User: The target is the transcriptional coactivator p15 (PC4) C-terminal domain-containing protein from Mycoplasmatota.

Target sequence: MAFKKTQITNNIVRKIGKIGGLSSSGYTKELNLVSWNNGEAKYDIRDWSEDYARSSKGITLSVDELKTLKALLDEEIKKL

Starting antibody Fv, numbered sequentially along each chain: VH: EVQLVESGGGLVQPKGSLKLSCAASGFTFSDLSMNWVRQAPGKGLEWVARIEDEEYDYVTYYADSVKDRFTISRDDSQSMLYLQMNNLKTEDTAMYYCVRRPWPYWGQGTSVTVSS VL: DIQMTQSPASLSASVGETVTITCRASGNIRFVVAWFQQKQGKSPQLLVYNADYLLDGVPSRFSGSGSGTQYSLKINSLQPEDFGSYYCQHTSISSSTFGGGTKLEIK

Predicted complex (target, then binder):
């Protein structure tokens, strides 16, 4: 059985911000609050097309994971 | 440099047929969805049709105003987009644009006039 | 299918004024909206994507906003090169819809 990629129809509940600018392929890496399949909204990092019609694979984060990520990023950024 | 060059426009009588072409260069054509958008003289933009890339099984979609009369197609080996227009009506008179997505880039358009 | 109602249809303004153009969708479009500028005799060009992200190279006097069913394009301190037509666009899985357009003219 072969499966084809479908266009995204999930609900971006709140836009938080872009992590990078628009790429040459037309995608922007973003942090958003997203409801997948009408589920509870979660923090989400992934690439989105310029009209949100397409997306990459990404990650979802709970509030606790988001807080932990921040702490880790703060420490790593000090090394830069 | 990204380029989209439309051709095949012209004068045609009602109920006639016309085939538009769009030659693409400067990007990987096979990775993008392709669209036709038209603009009647002095009017706004109207989406006409879309064809997805291979990843999306080349699915096609049409505006209700052109369904069953127009056929969108693509040839990825030649980086070409087509619009076969049949049973043309005077309301199909417009500038026709080839548009790629994601990151919309628009061609310069080709003019179609349907008049008796 | 989602319908996009754009207002105003035409607008006269002077250089230096601030204007706002609005698109209302018939249903929640979840930030899936782009804004285009079309100068007379030219193809449309993307200004704003994903409701409020400004394309690189577009002047910062342009901004997008909105959520749910209502979205806006704001142009602060109009410049002579800003006069022309503006369109919002929403794209769904099976269709795409432009707003009716706004012709922005010098007063």
């Amino acid at each position: 059985m072969a499966f084809k990629k479908t266009q995204i129809t999930n609900n971006i509940v709140r836009k938080i911000g872009k992590i990078g600018g628009l790429s040459s392929s037309g995608y922007t890496k973003e942090l958003n609050l997203v409801s997948w399949n009408n589920g509870e909204a979660k923090y989400d990092i992934r690439d989105w097309s310029e009209d949100y019609a397409r997306s990459s694979k990404g990650i979802t984060l709970s509030v606790d994971e988001l807080k932990t990520l921040k702490a880790l990023l703060d420490e790593e950024i000090k090394k830069l | 440099e990204v380029q989209l060059v439309e051709s095949g426009g012209g004068l045609v009588q009602p109920k006639g047929s016309l085939k538009l072409s769009c030659a693409a260069s400067g990007f990987t054509f096979s990775d993008l969805s392709m669209n036709w958008v038209r603009q009647a003289p002095g009017k706004g933009l109207e989406w006409v049709a879309r064809i997805e890339d291979e990843e999306y099984d080349y699915v096609t979609y049409y505006a209700d105003s052109v369904k069953d009369r127009f056929t969108i197609s693509r040839d990825d080996s030649q980086s070409m987009l087509y619009l076969q227009m049949n049973n043309l009506k005077t309301e199909d008179t417009a500038m026709y644009y080839c548009v790629r997505r994601p990151w919309p880039y628009w061609g310069q358009g080709t003019s179609v006039t349907v008049s008796s | 299918d989602i319908q996009m109602t754009q207002s105003p249809a035409s607008l006269s303004a002077s250089v230096g004024e601030t204007v706002t153009i609005t698109c209302r969708a018939s249903g929640n479009i979840r930030f899936v909206v782009a804004w285009f500028q079309q100068k007379q005799g030219k193809s449309p060009q993307l200004l704003v994507y994903n409701a409020d992200y400004l394309l690189d190279g577009v002047p910062s006097r342009f901004s997008g906003s909105g959520s749910g069913t209502q979205y806006s394009l704001k142009i602060n301190s109009l410049q002579p090169e800003d006069f022309g037509s503006y369109y919002c666009q929403h794209t769904s899985i099976s269709s795409s819809t432009f707003g009716g357009g706004t012709k922005l003219e010098i007063k």

All structures and changes in binding here are computed predictions, unconfirmed by measurement.

What do heavy R100->L and light Y49->I do?

Expert: They are predicted to weaken binding, so the starting design remains the baseline. Light Y49, a framework residue, rests against target L22 and E50 and hydrogen-bonds to T28, which isoleucine's side chain cannot do. Heavy R100 in CDR-H3 only grazes target S24. The mutant has no reliable pose, so the cause is uncertain.

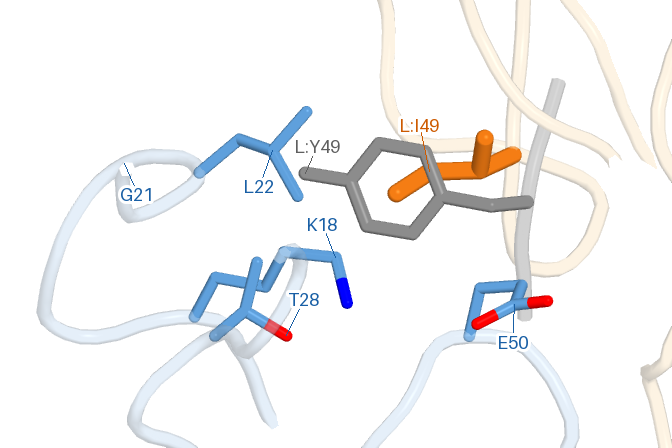
Light Y49->I, with the old side chain gray, the new one orange, and target residues including L22, T28 and E50 blue. Here and below, any dashes link polar atoms that lie close in one sampled model; some don't hold up in repeat predictions, and the text doesn't count them.

User: What about light F31->M, D52->E, L54->F and S92->K?

Expert: This mutant scores below the baseline. Light F31 in CDR-L1 lies against target I12, K15 and Y52, while light D52 in CDR-L2 salt-bridges that lysine. Removing the ring and lengthening the acid may disturb this patch, though the new contacts are unresolved. The other two positions originally make little or no contact.

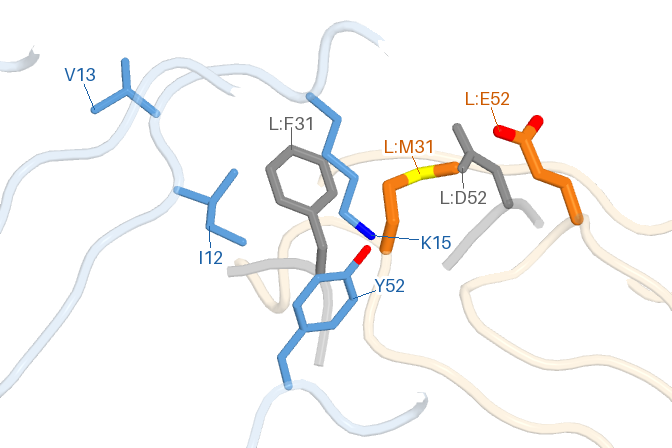
Light F31->M and D52->E beside target I12, K15 and Y52.

User: And heavy D31->Q, E52->D and D57->I with light Y53->V?

Expert: Binding is predicted to diminish. Light Y53 in CDR-L2 covers target K15, K18 and E30 and hydrogen-bonds to the K18 backbone. Valine is probably too short to span that surface, but with four mutations and no dependable pose, none can be singled out.

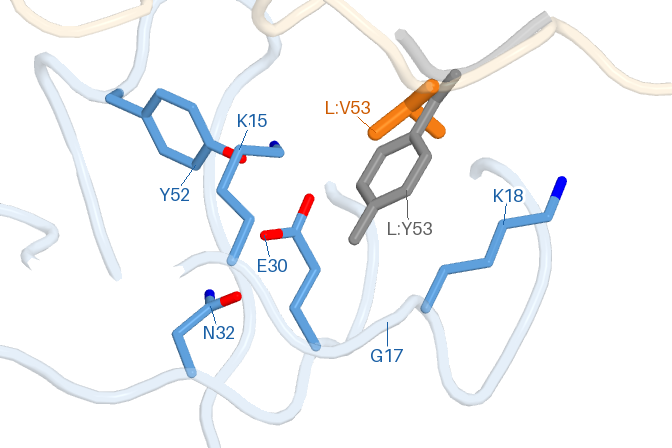
Light Y53->V near target K15, K18 and E30.

User: How do heavy D31->Y and E52->T fare with light A51->G and Y53->K?

Expert: They score below the baseline. Threonine cannot keep the salt bridge from heavy E52 in CDR-H2 to target R54, and light K53 would bring positive charge near target K15 and K18. Both explanations are inferred from the baseline, since the mutant's placement is uncertain.

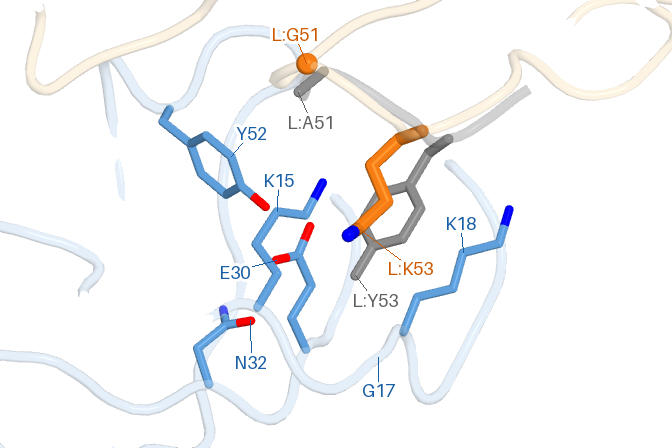
Light Y53->K and A51->G, laid onto the baseline pose, with target K15, K18 and E30.

User: What happens with heavy E52->D and light R30->G?

Expert: Predicted binding is about unchanged, and the baseline stays. The shorter heavy D52 still salt-bridges target R54 and adds a hydrogen bond to Q7. Light G30 gives up arginine's packing against target N11. Elsewhere, light I93 meets target Q7, while light N50 and Y53 lose hydrogen bonds to the target backbone, so gains and losses may cancel.

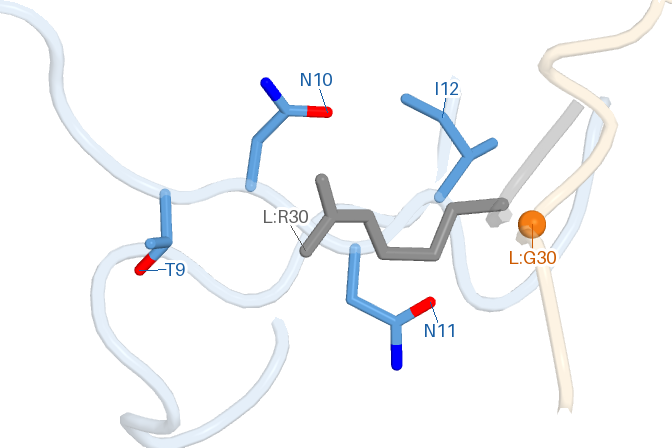
Light R30->G beside target N10, N11 and I12.

User: How about heavy D57->T and P104->F with light R30->G and Y49->R?

Expert: These are predicted to weaken binding. Heavy P104 and light Y49 both touch target E50. A bulky phenylalanine might crowd that spot, and arginine may suit the hydrophobic target L22 poorly, but there is no trustworthy pose to show either.

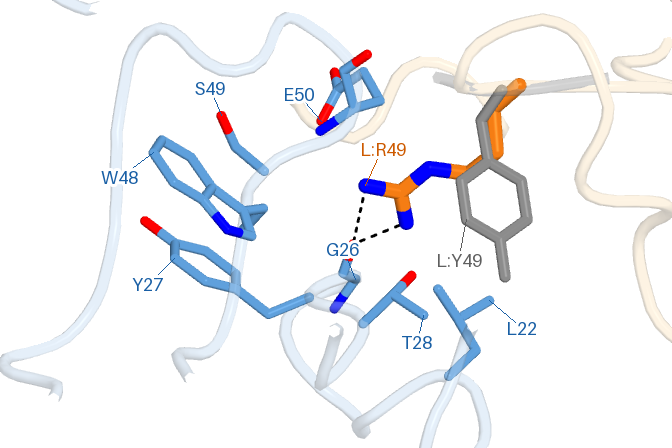
Light Y49->R among target L22, T28 and E50.

User: What of heavy D57->W and light T91->D?

Expert: The pair scores below the baseline. Heavy D57 in CDR-H2 sits against target K4, where an acid plausibly fits better than tryptophan. Light T91 in CDR-L3 brushes target D51, which could repel an aspartate. Neither new side chain can be placed confidently.

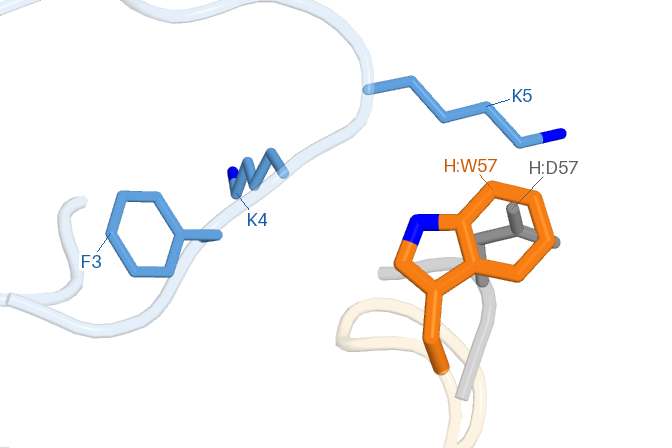
Heavy D57->W near target F3, K4 and K5.

User: And heavy P102->N with light Y49->Q, Y53->H and S92->K?

Expert: Weaker binding is predicted. Heavy P102 in CDR-H3 nestles against target Y27 and S49, and the two light tyrosines cover target residues including L22 and K18. More polar replacements may sacrifice that packing, although their arrangement is unclear.

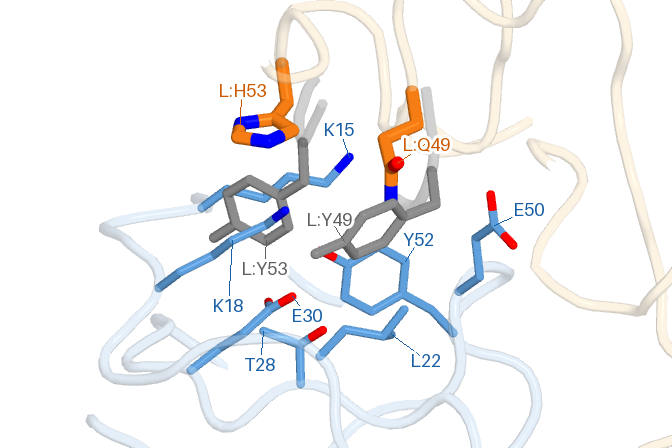
Light Y53->H and Y49->Q with target K18, L22, T28 and E30.

User: What follows from heavy S33->R and R50->L with light D52->S and Y53->R?

Expert: The combination is predicted to diminish binding. It removes the light-chain acid paired with target K15 and adds an arginine nearby, while heavy R33 would sit near target R54. Charge repulsion is a reasonable guess, though no convincing pose emerges.

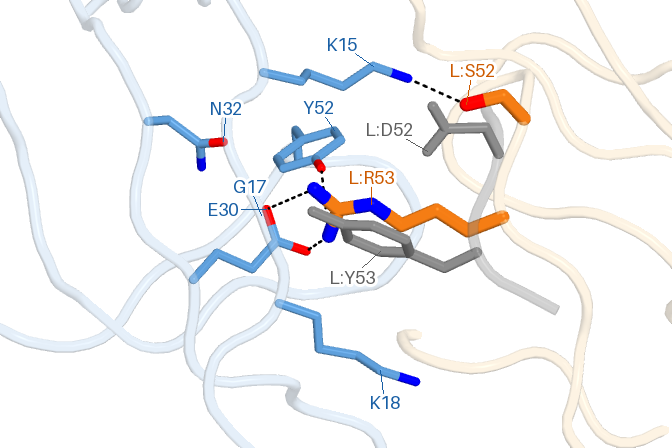
Light Y53->R and D52->S beside target K15, K18 and E30.

User: What about heavy R101->S and P102->G with light R30->Q and F31->L?

Expert: This mutant scores below the baseline. Serine cannot reproduce heavy R101's salt bridges to target E50 and D51, glycine may loosen CDR-H3, and light L31 lacks the ring that meets target Y52. The modelled complex is too uncertain to show which matters.

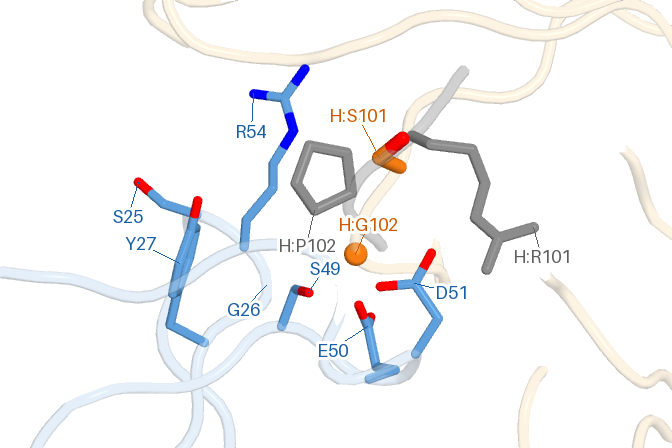
Heavy P102->G and R101->S near target Y27, E50 and D51.

User: How do heavy D57->R and light Y53->M compare?

Expert: They are predicted to weaken binding. Arginine would put a like charge beside target K4, and methionine replaces a flat ring over target K15, K18 and E30 with a flexible chain. Without a settled pose, either remains a candidate.

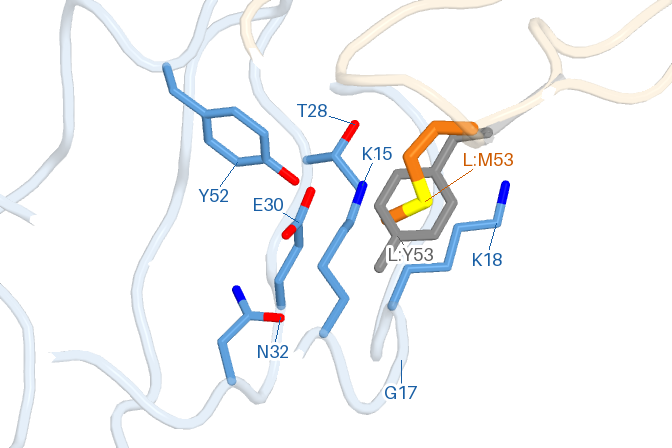
Light Y53->M with target K15, K18 and E30.

User: And heavy P102->A with light Y53->F?

Expert: This pair is predicted to boost binding greatly, and it becomes the baseline. Light F53 loses the hydrogen bond to the target K18 backbone but keeps tyrosine's packing and adds target G17 and T28, suggesting that the ring seats better without a hydroxyl.

The pose also shifts. Heavy A102 meets target L22 and G26, where proline met Y27 and S49, and heavy R100 hydrogen-bonds to the target S24 backbone. Heavy R101 loses both salt bridges, settling against target Y27 and near the like-charged R54. Better fit may outweigh those costs, but neither mutation can take sole credit.

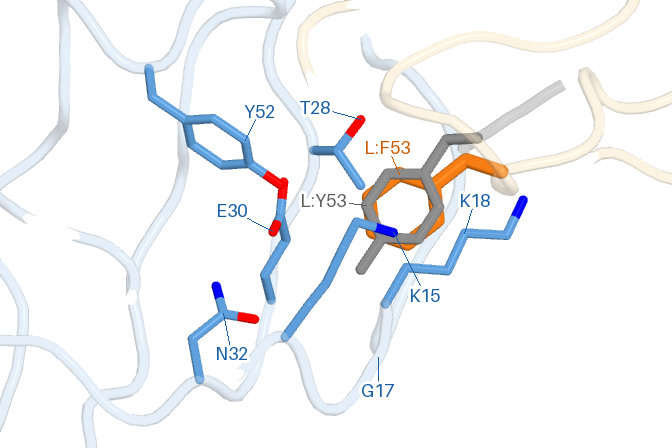
Light Y53->F among target K15, G17, K18, T28 and E30.

User: From there, what do heavy S33->A and light F53->Y do?

Expert: They score below the new baseline. The restored tyrosine hydrogen-bonds to target E30 but leaves G17, and heavy A102 loses target L22 and G26. Heavy position 33 only skims target R54 either way, so the hydroxyl is the likelier cause, though it is not tested alone.

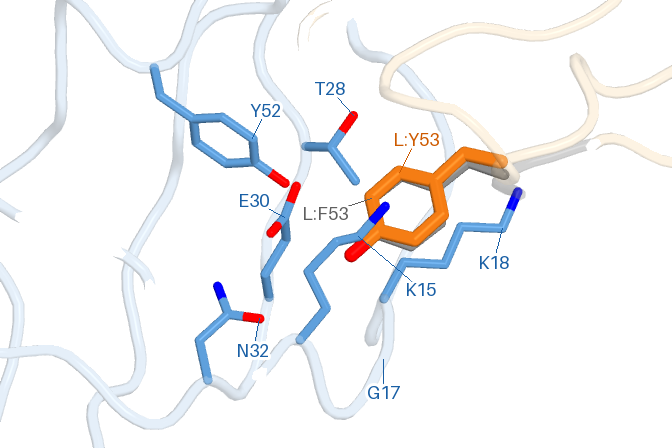
Light F53->Y beside target G17, T28 and E30.

User: What about heavy D53->M and R100->N with light F53->W and L55->F?

Expert: Binding is predicted to diminish. Light W53 keeps the same partners, and light F55 still touches target L22. However, heavy M53 forfeits a salt bridge to target R54, and heavy N100 loses the hydrogen bond to target S24. Light Y49 also loses its bond to target T28. These losses may outweigh heavy R101's regained bridge to target D51.

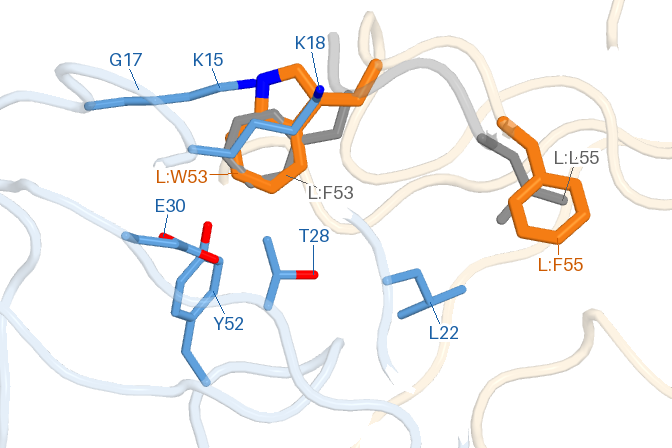
Light F53->W and L55->F near target K18, L22 and T28.

User: And heavy D31->S and P104->A with light F31->E and N50->K?

Expert: These are predicted to strengthen binding, and all four join the baseline. Light E31 salt-bridges target K15, which phenylalanine merely leaned against. Light K50 in CDR-L2 trades hydrogen bonds to target E30 and Y52 for an E30 salt bridge and hydrogen bonds to the W48 and S49 backbone. Heavy S31 stays peripheral, and heavy A104 largely withdraws from target L22. The new charge pairs probably help, though neither is isolated.

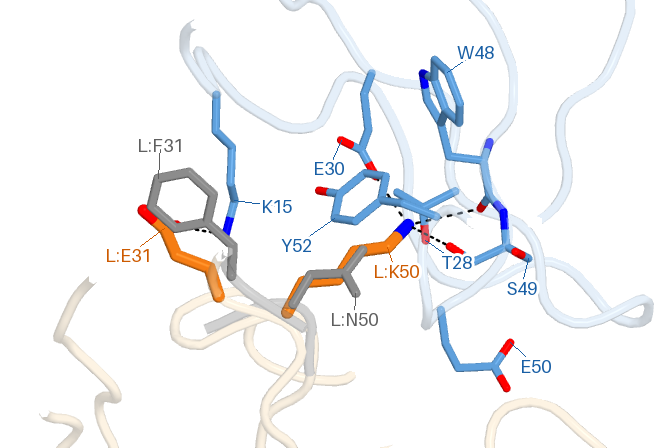
Light N50->K and F31->E with target K15, E30, W48 and S49.

User: Which design is best overall?

Expert: The current baseline, which scores far above the start and has a moderately confident predicted interface. It carries heavy D31->S, P102->A and P104->A, plus light F31->E, N50->K and Y53->F.

Its sequence: VH: EVQLVESGGGLVQPKGSLKLSCAASGFTFSSLSMNWVRQAPGKGLEWVARIEDEEYDYVTYYADSVKDRFTISRDDSQSMLYLQMNNLKTEDTAMYYCVRRAWAYWGQGTSVTVSS VL: DIQMTQSPASLSASVGETVTITCRASGNIREVVAWFQQKQGKSPQLLVYKADFLLDGVPSRFSGSGSGTQYSLKINSLQPEDFGSYYCQHTSISSSTFGGGTKLEIK

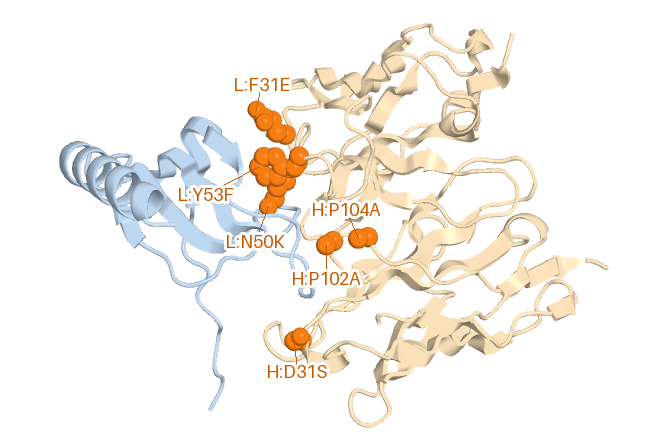
The final complex, with the target pale blue, the binder pale orange, and side chains that differ from the start as orange spheres.

User: What does this target want from a binder?

Expert: The predictions favor matched charges around close packing. Light E31 and D52 supply acids for target K15, light K50 pairs with target E30, and heavy E52 and D53 engage target R54. Phenylalanine at light 53 covers target K15, K18, T28 and E30. Light Y49 and L55 join the small heavy A102 around target L22, while heavy R100 and R101 reach the target backbone at S24 and S25.

Since every mutant combines mutations, the warnings are tentative: avoid non-aromatic replacements for light Y49, polar or non-aromatic residues at light 53, losing the acids facing target K15 and R54, and adding positive charge near target K4 or K18.